Scientist: The target is the ribosomal silencing factor RsfS, a bacterial protein that keeps the ribosomal subunits from joining.

Its sequence is: MTVEQMVKVIYDAIDDKLGKDISIIKVGEVSSLCDYFVIATAGSQRQVKAIADNVEDELTKLEIESRGKEGYETQEWILLDFGDIMVHVFNEENRAYYNLEKMWKDAPYVDVDTLA

The starting design, a 94-residue minibinder, is: SEYEEKLKALLKAAKIAIKEKRIKKTESIMNEIESLAEMIVEKEIEIEADYGDRLLENTKKVIDLIIEKGIPEKDLIKAKKLYKIVKAKKKPNN

Predicted starting complex, target first:
């Protein structure tokens, strides 16, 4: 399974739980941190957790485990590390405050519909 | 500022990599942290007191994890460098 196929699975898992403002940026073009950020917003801490859990559950079905996570206990900004992909799930306040797209502004946006 | 926010994201990612003993990933993240810290000095950026306190706390946690997990000393040096820079650039609380 390609990295781009994993991004699509992650996107769909976020969308399935009604995550909003979903952005995919190709940070690998400007950083050695990973290949992609997938960034989403939830309306509540419960929804932040529900999105993060569903992302992990869907990838577990494909025998892919996260390498670790941060922020799971507070549910205000959860980072899931899948190696080549880092998934950021924010509540609304933190999405606006920690504008990751601005911090990595030279990274191209990716349209999910172009992913194989 | 944008530098402080980016440091928070990088420190968050660093904690995961260090806990998992990902030597190369940790080095990559800590290199980016060091570059950002050097930019803060070069641009003479000041850090708000409460944000600076949180950055110092998170950096201390990264330092402690590096030591605990036996991560190479070069990354400990980078984390301590960040600590010193944030402490120097943090505005006083009063």
């Amino acid at each position: 399974m390609t990295v781009e196929q994993m991004v699509k699975v992650i996107y769909d898992a976020i969308d399935d739980k009604l995550g909003k403002d979903i952005s995919i940026i190709k940070v690998g073009e400007v950083s050695s941190l990973c290949d992609y950020f997938v960034i989403a917003t939830a309306g509540s801490q419960r929804q932040v957790k529900a999105i993060a859990d569903n992302v992990e559950d869907e990838l577990t079905k494909l025998e892919i485990e996260s390498r670790g996570k941060e922020g799971y206990e507070t549910q205000e900004w959860i980072l899931l590390d899948f190696g080549d992909i880092m998934v950021h799930v924010f509540n609304e306040e933190n999405r606006a405050y920690y504008n990751l797209e601005k911090m990595w502004k030279d990274a191209p946006y990716v349209d999910v519909d172009t992913l194989a | 500022s944008e530098y402080e926010e980016k440091l928070k994201a990088l420190l968050k990612a660093a904690k995961i990599a260090i806990k998992e003993k990902r030597i190369k990933k940790t080095e990559s993240i800590m290199n980016e942290i060091e570059s950002l810290a050097e930019m803060i000095v070069e641009k003479e950026i000041e850090i708000e007191a409460d944000y600076g306190d949180r950055l110092l706390e998170n950096t201390k946690k990264v330092i402690d994890l590096i030591i605990e997990k036996g991560i190479p000393e070069k990354d400990l040096i980078k984390a301590k460098k960040l600590y010193k820079i944030v402490k120097a650039k943090k505005k006083p609380n009063n």

Where does it sit?

Colleague: Its first helix lies across the target's strands, including Glu70, Trp77 and Leu79, and against the helical residues Tyr98, Met103 and Trp104. Its second helix meets the target's Ser31–Leu33 loop, and its third reaches Tyr97. All structures and binding effects here are computed predictions, not measurements.

Scientist: What happens with phenylalanine in place of Leu10, a first-helix residue that only grazes the target's Leu33 and Trp104?

Colleague: The predicted effect is negative. This candidate has no reliable placement on the target, so its contacts are unknown. The ring may be too bulky here.

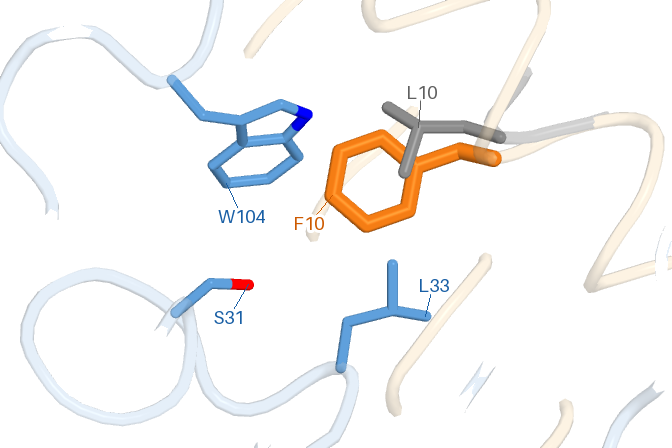
Phenylalanine (orange) in place of the binder's Leu10 (gray), with target residues Ser31, Leu33 and Trp104 (blue). Dashes in these pictures mark polar contacts in a single prediction; the text follows the consensus of the predictions, so the two can differ.

Scientist: In the second helix, what about leucine in place of Glu32, which hydrogen-bonds to the target's Ser31?

Colleague: That has a strongly negative predicted effect, and the binding geometry is uncertain. Leucine's side chain cannot form hydrogen bonds, which probably costs the binder an attachment to this loop.

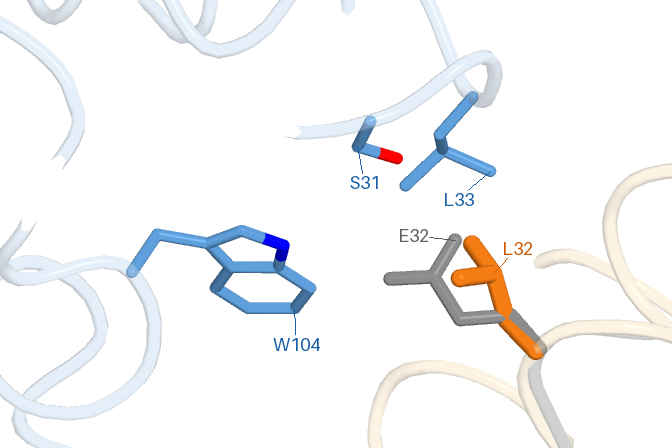
Leucine in place of Glu32, with the target's Ser31, Leu33 and Trp104.

Scientist: And phenylalanine in place of Lys6, which rests against the target's Met103 and Trp104 from the first helix?

Colleague: Here the predicted effect is strongly negative. No dependable complex emerges. Those hydrophobic neighbours might seem to suit a ring, but there may be no room for one.

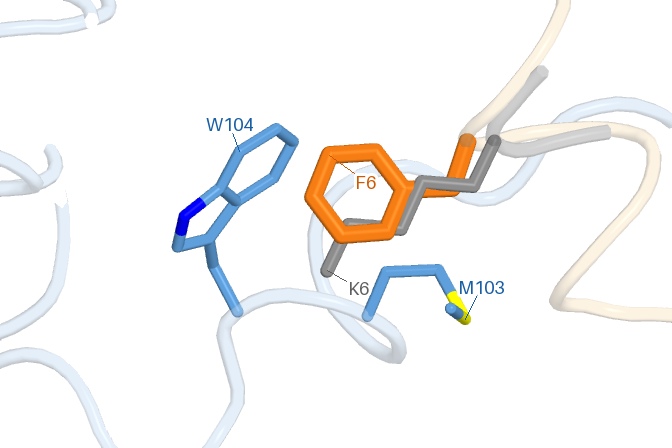
Phenylalanine in place of Lys6, beside the target's Met103 and Trp104.

Scientist: Lys12, in the same helix, lies against the target's Glu70, Trp77 and Leu79 and hydrogen-bonds to the Trp77 backbone. How does glutamate in place of Lys12 fare?

Colleague: Its predicted effect is strongly negative. The new contacts cannot be assigned, but glutamate would plausibly repel Glu70, and it cannot donate a hydrogen bond as lysine does.

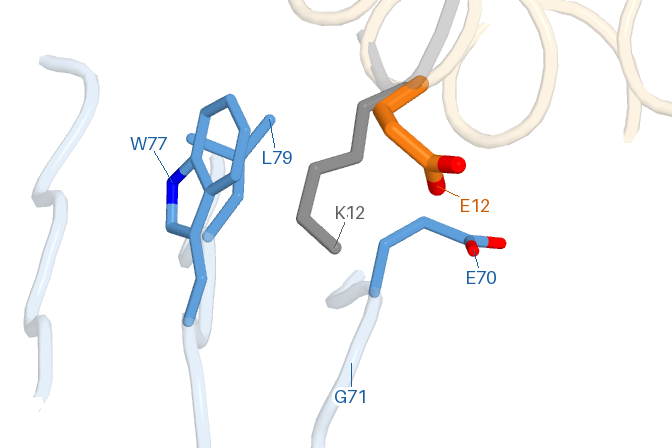
Glutamate in place of Lys12, with the target's Glu70, Trp77 and Leu79.

Scientist: What about leucine in place of Ala9, where the first helix meets the target's Trp77 and Trp104?

Colleague: The predicted effect is neutral, so the starting sequence remains the working design. Leucine keeps both tryptophans and also reaches the target's Phe37, His88 and Leu100. Elsewhere, binder Leu10 settles against target Leu33, and binder Arg22 forms a salt bridge with target Asp81. Why these additions bring no benefit is unclear.

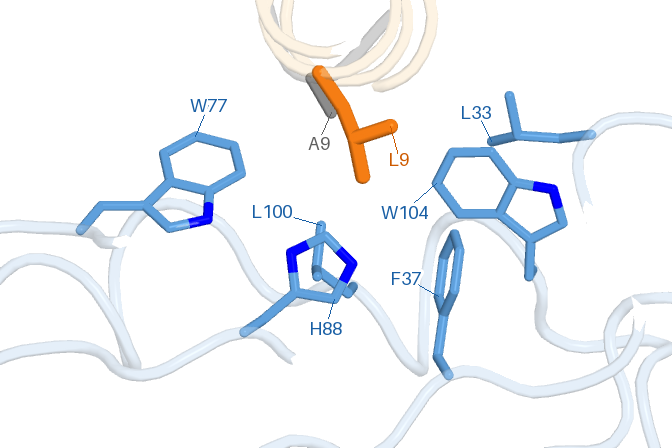
Leucine in place of Ala9, among the target's Phe37, Trp77, His88, Leu100 and Trp104.

Scientist: And arginine in place of Lys6, the residue against the target's Met103 and Trp104?

Colleague: The prediction is a negative effect, with no trustworthy placement. The charge is unchanged, so arginine's larger end group may be the difficulty.

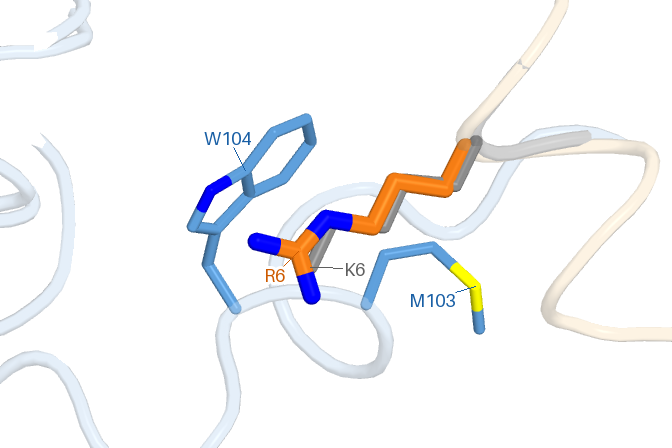
Arginine in place of Lys6, beside the target's Met103 and Trp104.

Scientist: In the third helix, Tyr51 leans on the target's Tyr97 and Tyr98. What does arginine in place of Tyr51 do?

Colleague: Its predicted effect is positive, and this candidate becomes the working design. Arginine gives up Tyr98 but stays against Tyr97 and adds a hydrogen bond to it. A long, flexible donor may suit this edge of the site better than a ring.

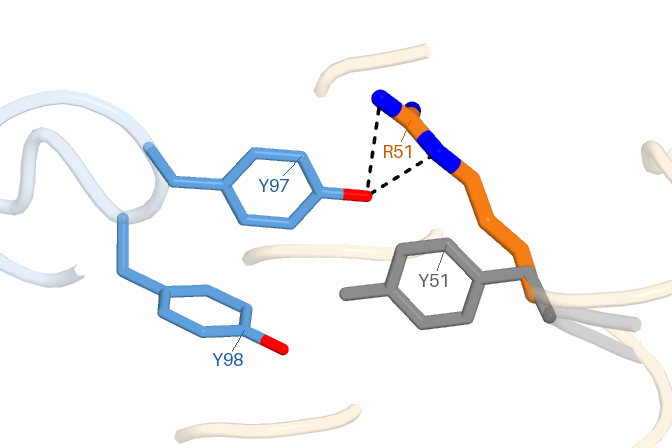
Arginine in place of Tyr51, with the target's Tyr97 and Tyr98.

Scientist: What about arginine in place of Lys12, which touches the target's Glu70, Trp77 and Leu79?

Colleague: Against the new working design, the predicted effect is negative. Arginine contacts Glu70 and Trp77 and hydrogen-bonds to both backbones, while binder Lys8 gains a hydrogen bond to target Tyr98. The Leu79 contact disappears, however, suggesting that lysine's fit matters more than extra hydrogen bonds.

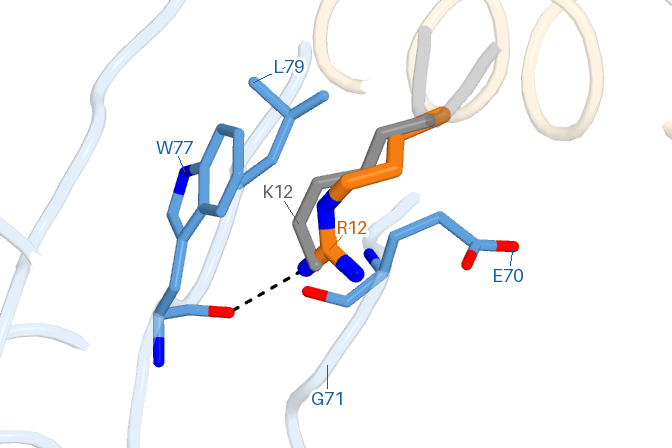
Arginine in place of Lys12, with the target's Glu70, Trp77 and Leu79.

Scientist: In the working design, Lys6 touches the target's Met103 and Trp104 and also hydrogen-bonds to the Met103 backbone. What comes of isoleucine in place of Lys6?

Colleague: A negative predicted effect. The complex is too uncertain to interpret, though isoleucine cannot make that side-chain bond, and its branch near the backbone may crowd the target.

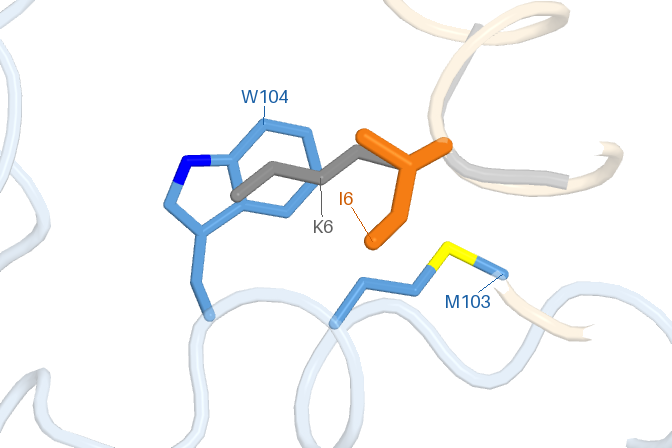
Isoleucine in place of Lys6, beside the target's Met103 and Trp104.

Scientist: And asparagine in place of Lys12, which spans the target's Glu70, Trp77 and Leu79?

Colleague: The predicted effect is strongly negative, and the binder's position is unresolved. Asparagine can donate hydrogen bonds, but is probably too short to reach the Trp77 backbone.

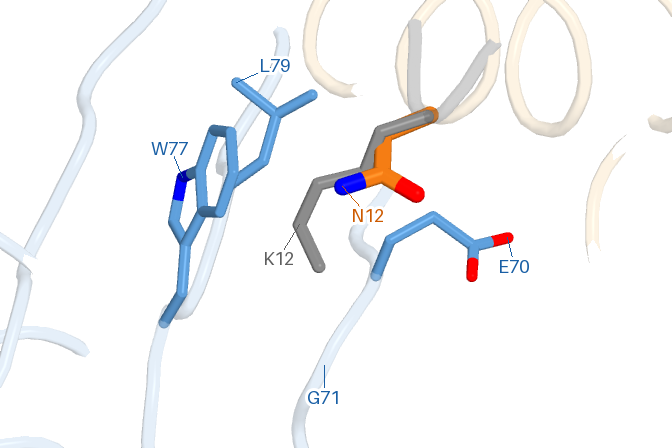
Asparagine in place of Lys12, with the target's Glu70, Trp77 and Leu79.

Scientist: Early in the first helix, Glu5 contacts the target's Tyr98 and Met103. How does asparagine in place of Glu5 fare?

Colleague: This substitution has a positive predicted effect and joins Arg51 in the working design. Asparagine keeps both contacts and hydrogen-bonds to the backbone of target Tyr97. Its amide can donate to a backbone carbonyl, as glutamate cannot, which may explain the gain.

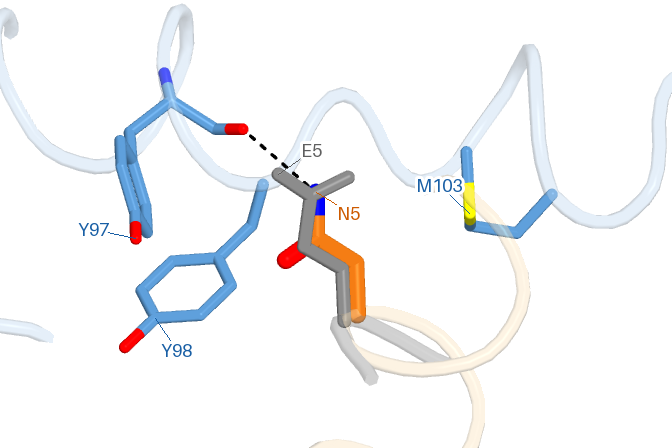
Asparagine in place of Glu5, with the target's Tyr97, Tyr98 and Met103.

Scientist: With Asn5 in the binder, what about asparagine in place of Lys12, which still meets the target's Glu70, Trp77 and Leu79?

Colleague: Again the predicted effect is strongly negative. Asparagine touches only Glu70, losing Leu79 and Trp77 along with the backbone bond, which supports the idea that reach matters. Binder Asn5 gains a hydrogen bond to the target's Tyr98 backbone, apparently without compensating.

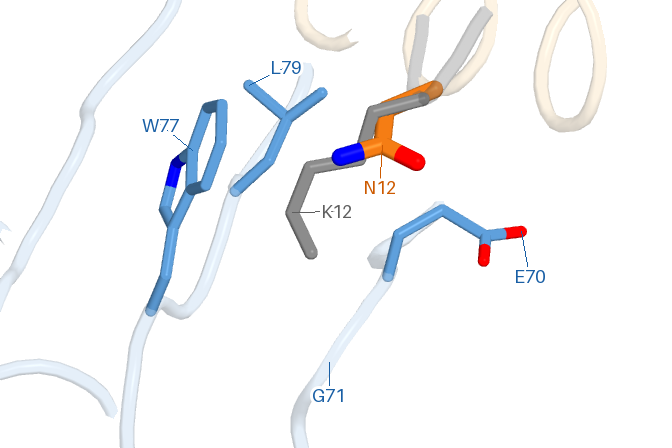
Asparagine in place of Lys12, near the target's Glu70, Gly71, Trp77 and Leu79.

Scientist: What happens with phenylalanine in place of Lys8, a first-helix residue against the target's Trp77 and Tyr98?

Colleague: The effect is predicted to be positive, and the substitution is kept. Phenylalanine touches the same aromatic residues, probably offering them a better nonpolar surface. Binder Asn5 gains a hydrogen bond to the target's Tyr98 backbone, and binder Arg54 reaches target Tyr97. Meanwhile, binder Glu20 eases away from target Arg67, and binder Lys25 loses its bond to the target's Gly83 backbone.

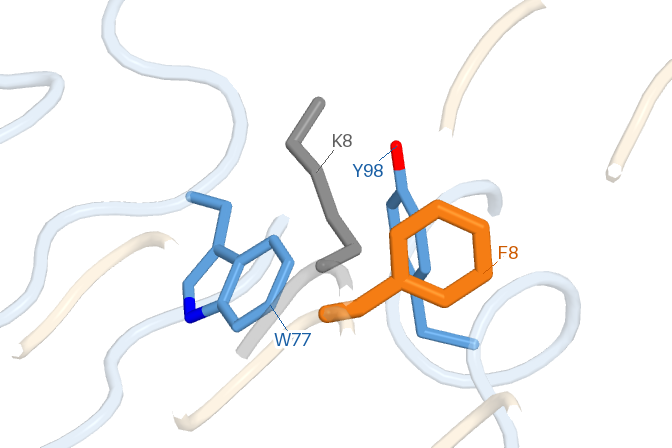
Phenylalanine in place of Lys8, with the target's Trp77 and Tyr98.

Scientist: And glycine in place of Lys6, which lies against the target's Met103 and Trp104?

Colleague: The predicted effect is strongly positive, making this the working design. Glycine hardly contacts either residue, but binder Glu2 now meets target Lys102, binder Ala9 meets target Leu100, and binder Glu32 hydrogen-bonds to the target's Ser32 backbone. Although glycine usually destabilizes helices, removing the side chain may let the binder settle closer. That fits the poorer results with phenylalanine, arginine and isoleucine here.

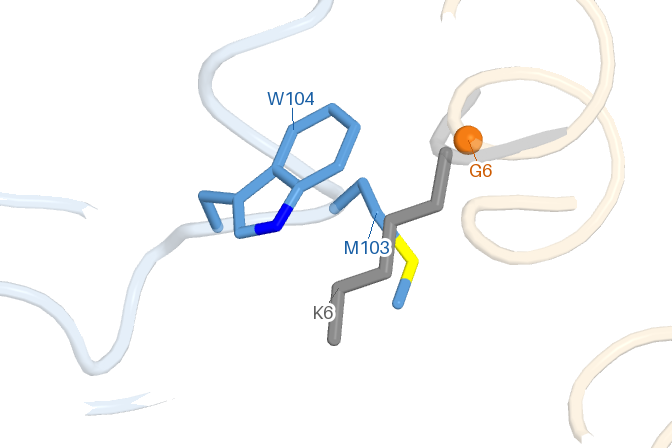
Glycine in place of Lys6, beside the target's Met103 and Trp104.

Scientist: At the start of that helix, Glu2 touches the target's Lys102 and Met103 and forms a salt bridge with its Lys105. What does proline in place of Glu2 do?

Colleague: It comes out neutral in the predictions, so glutamate stays. Proline keeps the Lys102 and Met103 contacts without the salt bridge. The bridge may contribute little, and proline is often tolerated in a helix's first turn.

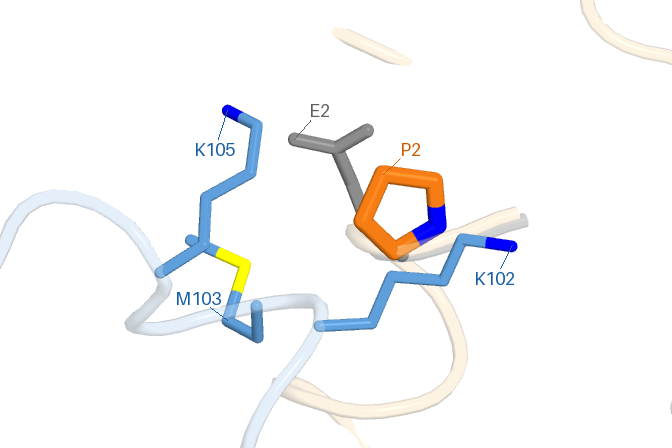
Proline in place of Glu2, with the target's Lys102, Met103 and Lys105.

Scientist: At the helix's other end, what about tyrosine in place of Glu20, which just brushes the target's Arg67?

Colleague: The predicted effect is neutral, and the substitution is not kept. Tyrosine rests on target Gly68, while Arg22, in the binder's adjoining loop, hydrogen-bonds to the Arg67 backbone. These contacts may be too peripheral to matter much.

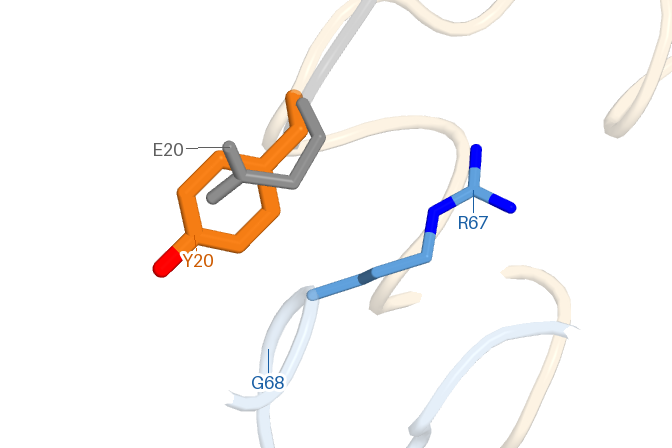
Tyrosine in place of Glu20, with the target's Arg67 and Gly68.

Scientist: Binder Glu32 now hydrogen-bonds to the target's Ser31 and Ser32, and to the backbone of its Ser32 and Leu33. How does tyrosine in place of Glu32 fare?

Colleague: Its predicted effect is neutral, leaving the working design unchanged. Tyrosine lies against the target's Ser31, Leu33 and Trp104 and hydrogen-bonds to Trp104, while binder Ser28 loses its bond to target Ser32. This looks like an even trade, helped perhaps by a hydroxyl group that leucine lacks.

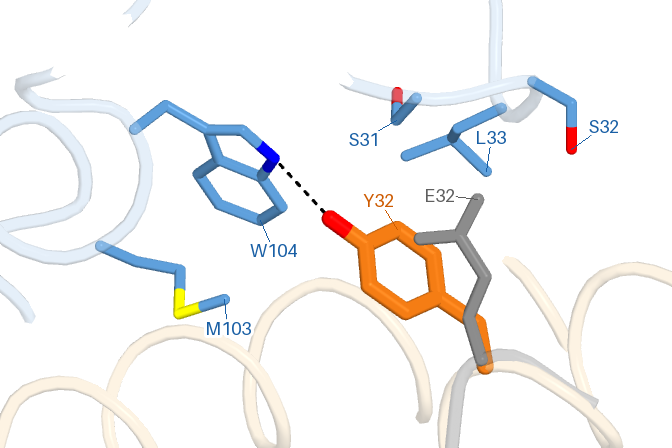
Tyrosine in place of Glu32, with the target's Ser31, Ser32, Leu33 and Trp104.

Scientist: Which candidate is best overall?

Colleague: The one with asparagine in place of Glu5, glycine in place of Lys6, phenylalanine in place of Lys8 and arginine in place of Tyr51. Relative to the start, their combined predicted effect is strongly positive, and the interface is modelled with confidence.

Its sequence is: SEYENGLFALLKAAKIAIKEKRIKKTESIMNEIESLAEMIVEKEIEIEADRGDRLLENTKKVIDLIIEKGIPEKDLIKAKKLYKIVKAKKKPNN

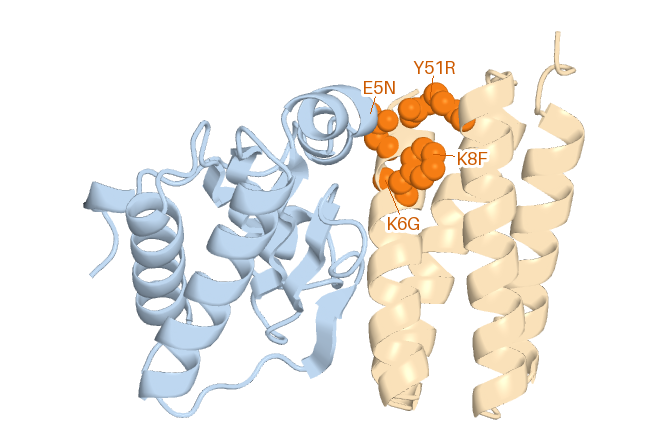
The whole final complex, with the target pale blue, the binder pale orange and the side chains that differ from the start as orange spheres.

Scientist: What does this target want from a binder?

Colleague: The predictions favor a closely fitting first helix. On the binder, that means glycine at position 6, facing the target's Met103 and Trp104, an aromatic ring at 8 against its Trp77 and Tyr98, and a hydrogen-bond donor at 5 for the nearby backbone, at Asn99 in the final model. Position 12 does best with lysine, which reaches both Leu79 and the Trp77 backbone. Position 9 accepts alanine or leucine. Binder Ile16 also covers the strands, and Lys19 pairs with target Glu70, though neither is varied here.

On the binder's other helices, the predictions favor arginine at 51, bonding to target Tyr97, and a side chain capable of hydrogen bonding at 32, either glutamate or tyrosine. They disfavor bulk at 6, phenylalanine at 10, leucine at 32, and shortening, enlarging or reversing the charge of Lys12. Extra contacts alone are a poor guide, since the largest predicted gain comes from removing a side chain.